The target was a peptidyl-prolyl cis-trans isomerase.

Target sequence: MSFNRRSSPLQSPSLRYSSQSQIQHQNFNDKMADASQAWEERWSKSRNRAYYFNRTTGESLWDKPAGVEVKGSANGPQSVRASHLLVKHRESRRPSSWREENITRTKEEAHKKIAAFRERIVSGETDLATLAQTESDCSSAKRGGDLGQFGRGQMQPPFENAAFALQVGELSQPVESDSGVHLILRTA

Starting minibinder sequence: QATIEELDKFLVKNLGFFPGMVQILVDYEKKSAKELLDDIYDVVGGVSEEEEKEYERELKEFLKSKQ

This is the structural model for those sequences.
């Protein structure tokens, strides 16, 4: 039995030789010199390892490029602050919450609810904190889903991996854990 | 009754949780050891059934000691 299941689905945003950011033009020597200082370390969720991303060229490499300075050389931030909205389902570890004593919705129904909530947040109709106060199956709902600051090794692995992969202000795609289906907003 | 500060210190020192995790708990003084851990485990990574039973027993004894 393993609690270190990877987030599904397996998606690598830029682990091939070219980025989806569409940096397609060949550049002459002066952009190569500028690009040598644009490398940063990022975390690949699909491969569970660090990789190196060039912000100027969009190139991704598994190995640190020789002779260049890499910003953020640790495995991402040491800690993050995040909020979440949790929708439980009948297969959740504990299918009960302050909202509903016996949660009977299916996992598929939970995903549909999370997707609808995500659309409302992304459109600007509402925000995660406001929705979480009424819709989240986690006790953090009363705090707008705010979980405070945490480091690695402290949250459920799928939750942790998703939260540490976000930039500040970024809202996640749906994230499954043993608790249910989450939307995660990194706030610091 | 345990204060929130006493509960935080106990969870950190004895159960290995992170400082300030108690801020997610609501109405903690009205909840049993099991209810508190259930709320915590909605967020924090789960542990084995053996560990859950041991942590519940330890937390129950701690809460009882503060009555």

Every structure described here, and every gain, loss or lack of change in binding, was computed rather than measured.

The first step put histidine in place of Asp42, in the binder's second helix. The change was predicted to hurt binding badly. Asp42 had formed a salt bridge with the target's Lys88 and backbone hydrogen bonds with its Gln156 and Ser179, whereas the histidine variant could not be placed reliably on the target. Histidine is bulkier and lacks a negative charge, so it probably could not partner the lysine. The starting design remained the parent, the best sequence so far and the base for the next mutation.

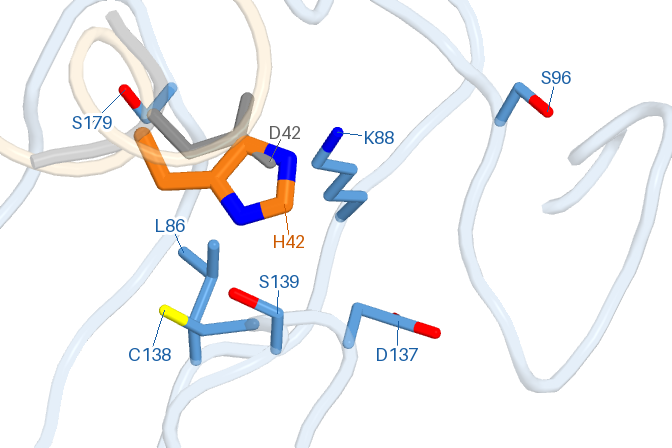
Histidine (orange) in place of Asp42 (gray), with target residues in blue, including Lys88, Asp137 and Ser179. Here and below, any dashes link polar atoms that lie close in one sampled model; only those that persist from model to model count as bonds in the text.

Next came glycine in place of Asp42. All told, this variant was predicted to bind much more weakly, and it was discarded. Again no trustworthy bound arrangement emerged. Since glycine cannot crowd its neighbors, bulk alone could not explain both losses. Together they suggested that the carboxylate itself mattered, although glycine may also have loosened the helix.

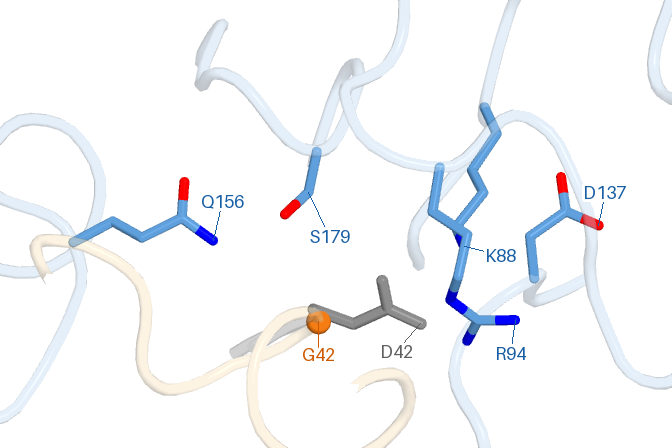
Glycine in place of Asp42, laid onto the parent's pose near target residues Lys88, Gln156 and Ser179.

For this binder, tyrosine in place of Gly45 was computed to hinder binding. The glycine, in the loop after the second helix, had only grazed the target's Gln156, while the tyrosine rested against Gln154. The added contact did not explain the loss; perhaps the loop needed a backbone shape that glycine adopts more easily. Gly45 stayed.

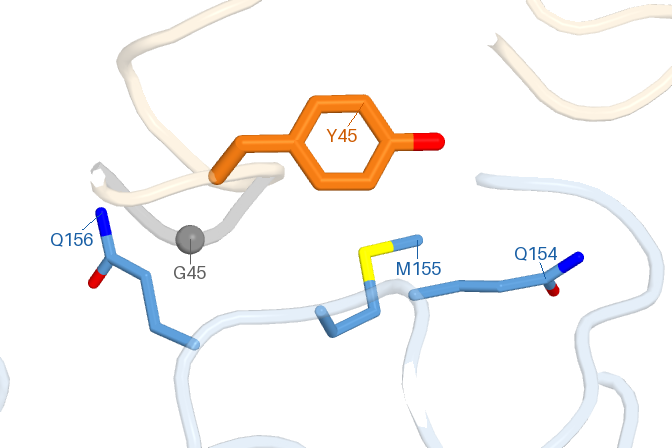
Tyrosine in place of Gly45, with target residues Gln154, Met155 and Gln156.

The neighboring change, proline in place of Gly46, was predicted to help binding. This loop glycine had made no lasting contact with the target, but the proline settled against the target's Pro157. Its ring offers a small nonpolar surface and restricts the backbone, and either property could have contributed. The Pro46 variant became the parent.

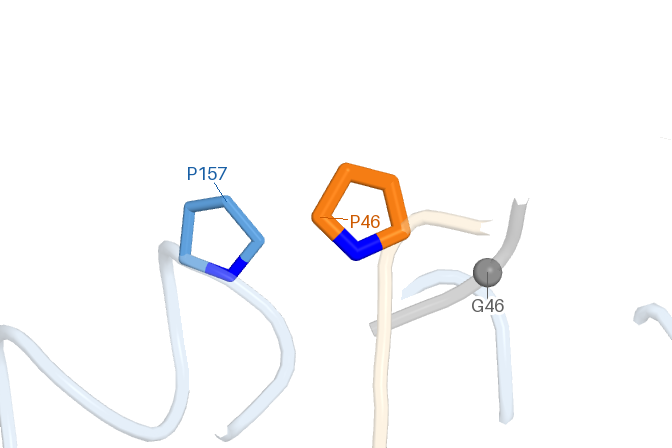
Proline in place of Gly46, with the target's Pro157.

The following step put serine in place of Ile24, in a binder loop. All told, the variant was expected to bind far more weakly and was dropped. In the parent, Ile24 had made a backbone hydrogen bond with the target's Ser139 and leaned on Leu147, a strand residue. With serine, the binder's position became uncertain. A small polar side chain was presumably a poor substitute for a hydrophobic one beside that leucine.

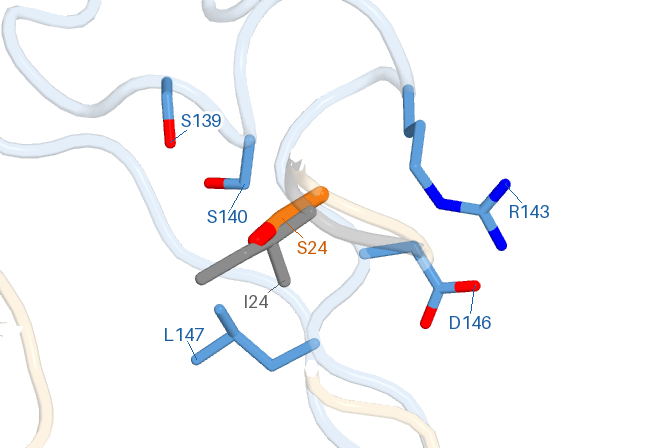
Serine in place of Ile24, with target residues Ser139, Ser140 and Leu147.

For this binder, aspartate in place of Gln23 was predicted to hinder binding. The loop glutamine had made a backbone hydrogen bond with Arg143, on a target helix. Aspartate hardly reached that arginine, and the binder shifted. An acid near an arginine can look attractive, but no salt bridge formed, possibly because the short side chain was poorly placed for one. The parent was kept.

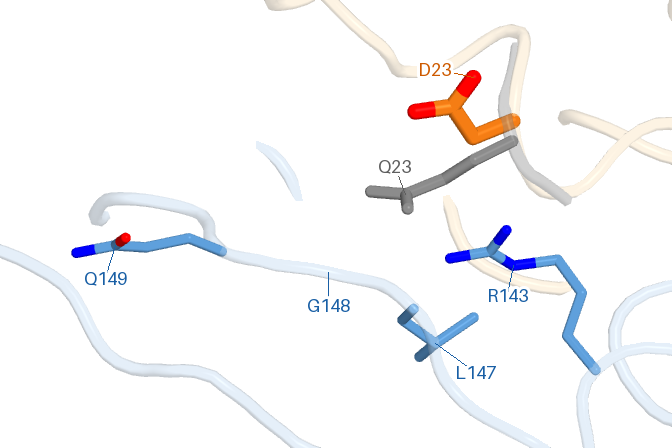
Aspartate in place of Gln23, with target residues Arg143, Leu147 and Gln149.

Tryptophan was then tried in place of Val44, in the binder's second helix. The change was computed to hurt binding. Valine had merely brushed the target's Gln154, Met155 and Gln156, whereas tryptophan lay against Gln154 and hydrogen-bonded to its backbone and side chain. The binder's Ile24, Tyr41 and Asp42 also gained packing against the target's Ser140, Arg93 and Leu86, respectively. These richer contacts did not account for the poorer result, and valine was retained.

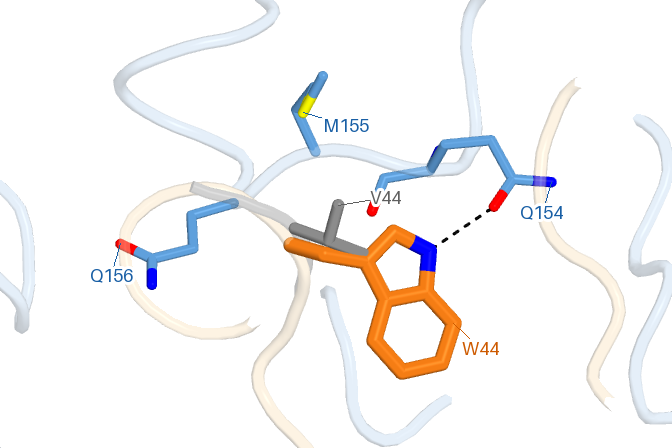
Tryptophan in place of Val44, with the parent laid onto the new pose beside target residues Gln154, Met155 and Gln156.

Another step put leucine in place of Gln23. All told, this variant was predicted to bind more strongly. The backbone hydrogen bond with the target's Arg143 gave way to packing against that residue, plausibly because an arginine's hydrocarbon stem suits a nonpolar neighbor. The binder also moved, bringing its Phe18 against the target's Phe150, Ile24 against Ser140, and Pro46 against Arg93. In exchange, Ile24 left the target's Leu147, and the binder's Tyr41 and Val43 lost backbone hydrogen bonds with Gln156. The benefit may therefore have reflected the whole rearrangement. Leu23 joined Pro46 in the parent.

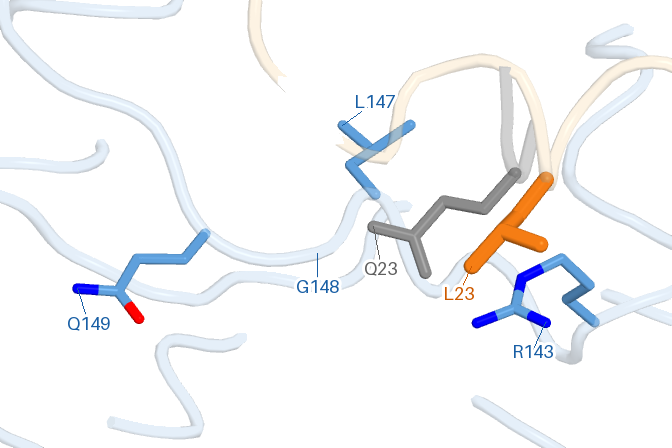
Leucine in place of Gln23, with target residues Arg143, Leu147 and Gln149.

For this binder, glutamate in place of Ile4 was expected to hinder binding. Ile4, in the first helix, had no consistent contact with the target; glutamate just skimmed the target's Arg143 as the binder shifted. Isoleucine may have been supporting the binder's own fold, a role that a charged residue fills poorly. The mutation was not kept.

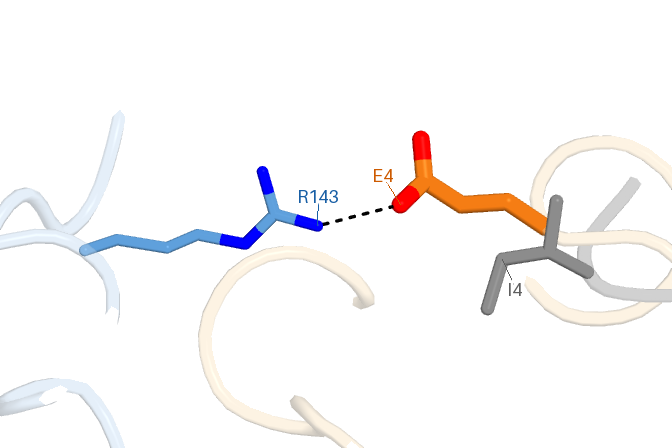
Glutamate in place of Ile4, with the target's Arg143.

The next change, tyrosine in place of Leu23, was predicted to hurt binding. Where leucine had nestled against the target's Arg143, tyrosine made only glancing contact. Aromatic rings often stack on arginine, but here the larger, rigid side chain apparently fitted less well. Leu23 remained.

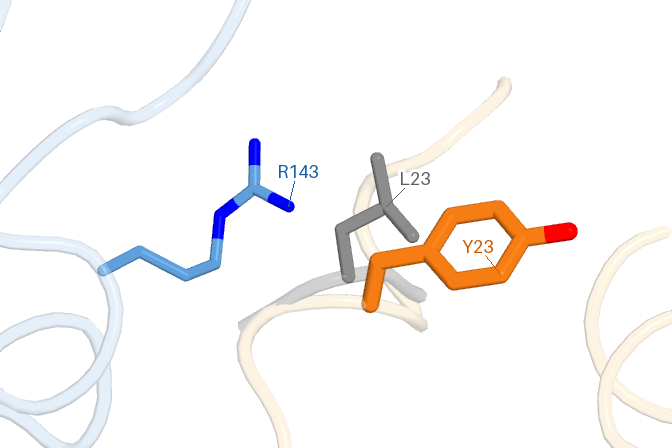
Tyrosine in place of Leu23, with the target's Arg143.

Glycine then went in place of Val44. All told, the variant was computed to bind much more weakly and was set aside. In this parent, valine had rested on the target's Gln154; glycine instead made a backbone hydrogen bond with Gln156, and the binder moved. Its Asp39 gained a hydrogen bond with the target's Ser139, and its Tyr41 gained packing and a backbone hydrogen bond with Arg93. Meanwhile, the binder's Ile24 and Asp42 lost their backbone hydrogen bonds with Ser139 and Gln156, respectively, and Pro46 came away from Arg93. Removing the side chain may have made the helix too flexible to hold Asp42 well.

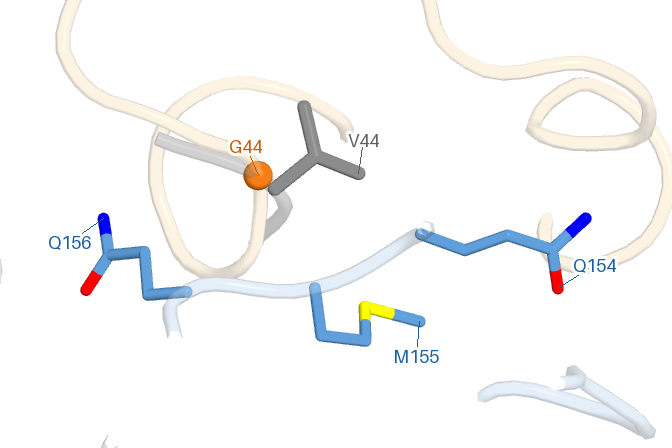
Glycine in place of Val44, with target residues Gln154, Met155 and Gln156.

For this binder, threonine in place of Leu23 was predicted to hinder binding severely. Packing against the target's Arg143 reverted to a backbone hydrogen bond, as seen with glutamine. In the shifted complex, the binder's Asp27 gained a salt bridge with the target's Lys142, and its Tyr41 and Val43 regained backbone hydrogen bonds with Gln156. Those polar contacts apparently could not replace the fit of leucine, the only residue tried here that packed well on the arginine. The parent was unchanged.

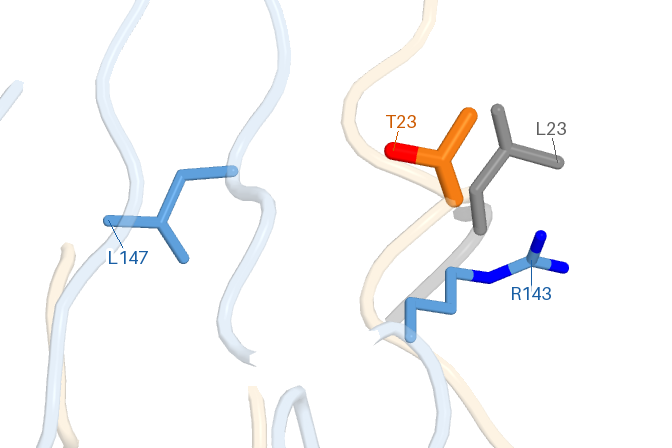
Threonine in place of Leu23, with target residues Arg143 and Leu147.

The next step put tyrosine in place of Phe18, in a binder loop. The change was predicted to help binding greatly. Phenylalanine had lain against the target's Phe150, Gln154 and Met155. Tyrosine preserved that packing, with a shift of the binder, and added a hydrogen bond to the backbone of the target's Leu147. Because the two residues differ only by a hydroxyl, the likely advantage was a polar anchor gained without giving up the ring. Tyr18 was carried forward with Leu23 and Pro46.

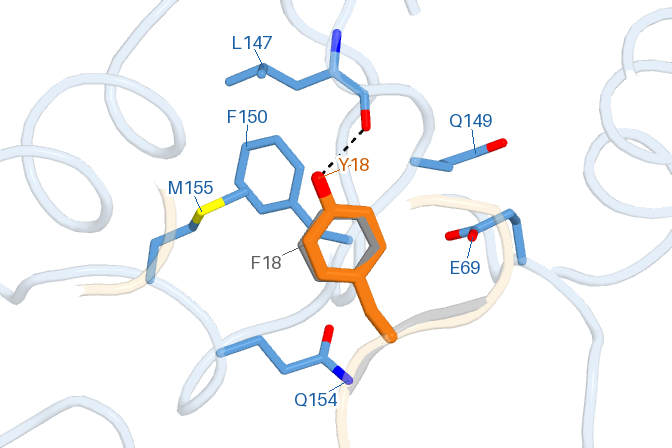
Tyrosine in place of Phe18, with the parent laid onto the new pose beside target residues Leu147, Phe150, Gln154 and Met155.

Isoleucine in place of Val44 followed. All told, this variant was expected to bind about as well as the parent. Valine had only lightly touched the target's Gln154, Met155 and Gln156. Isoleucine packed against Gln154 and, with the binder repositioned, formed a hydrogen bond between its backbone and that of Gln156. Taken with tryptophan and glycine, the result suggested that a medium-sized, branched side chain mattered more here than added contacts. Val44 was kept.

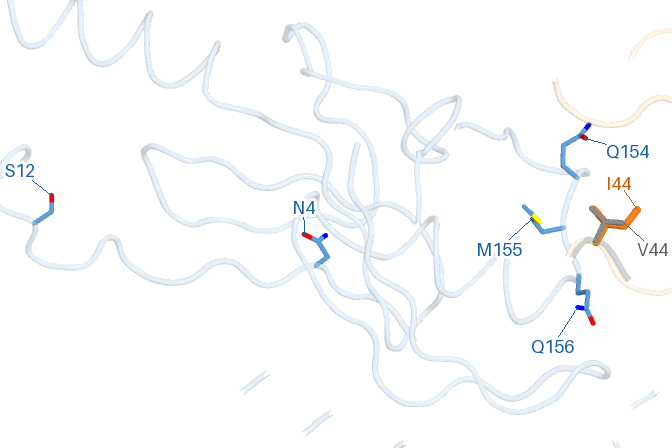
Isoleucine in place of Val44, with target residues Gln154, Met155 and Gln156.

For this binder, glutamate in place of Ile40 was computed to hinder binding sharply. Ile40, in the second helix, had made no persistent contact with the target, yet the variant had no dependable placement. Direct contacts could not explain this. As at position 4, a charge may have disturbed the binder's hydrophobic interior, and the mutation was rejected.

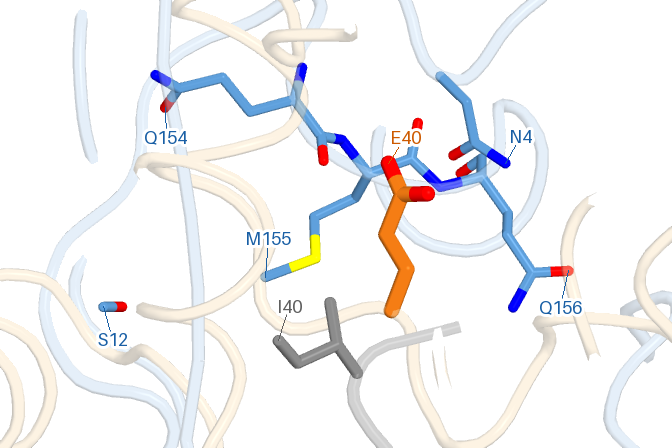
Glutamate in place of Ile40, laid onto the parent's pose, with target residues Gln154, Met155 and Gln156.

The best design overall combined Tyr18, Leu23 and Pro46. It was predicted to bind far better than the starting design, and its interface was modelled with confidence.

Final sequence: QATIEELDKFLVKNLGFYPGMVLILVDYEKKSAKELLDDIYDVVGPVSEEEEKEYERELKEFLKSKQ

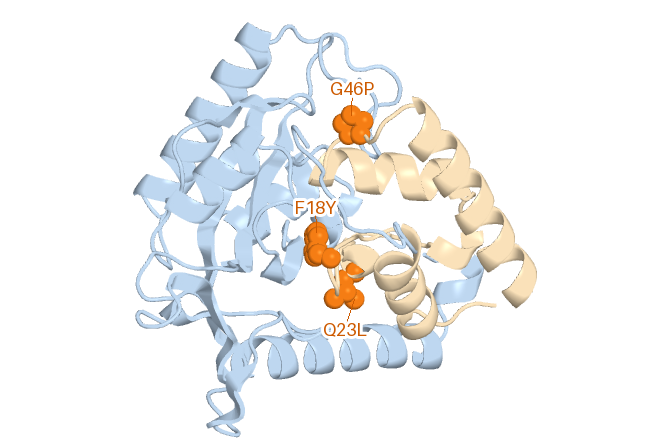
The final complex, with the target in pale blue, the binder in pale orange, and the side chains of Tyr18, Leu23 and Pro46 as orange spheres.

The predictions favored an acidic center facing the target's basic loop residues. In the final model, the binder's Asp42 formed salt bridges with Lys88, Arg93 and Arg94 and backbone hydrogen bonds with Gln156 and Ser179. Around it, they favored tyrosine at 18 to cover the target's Phe150, Gln154 and Met155 while hydrogen-bonding to Leu147, leucine at 23 against Arg143, isoleucine at 24 beside Ser139 and Ser140, and proline at 46, which ended up against Arg93. The binder's Val26, Asp38, Asp39, Tyr41 and Val43 also lined the interface, but their preferences went untested.

The same predictions favored keeping valine or isoleucine at 44 and glycine at 45. They argued against removing the charge at 42, putting polar side chains at 23 or 24, going very large or very small at 44, and introducing acids at 4 or 40, where isoleucine probably supported the fold.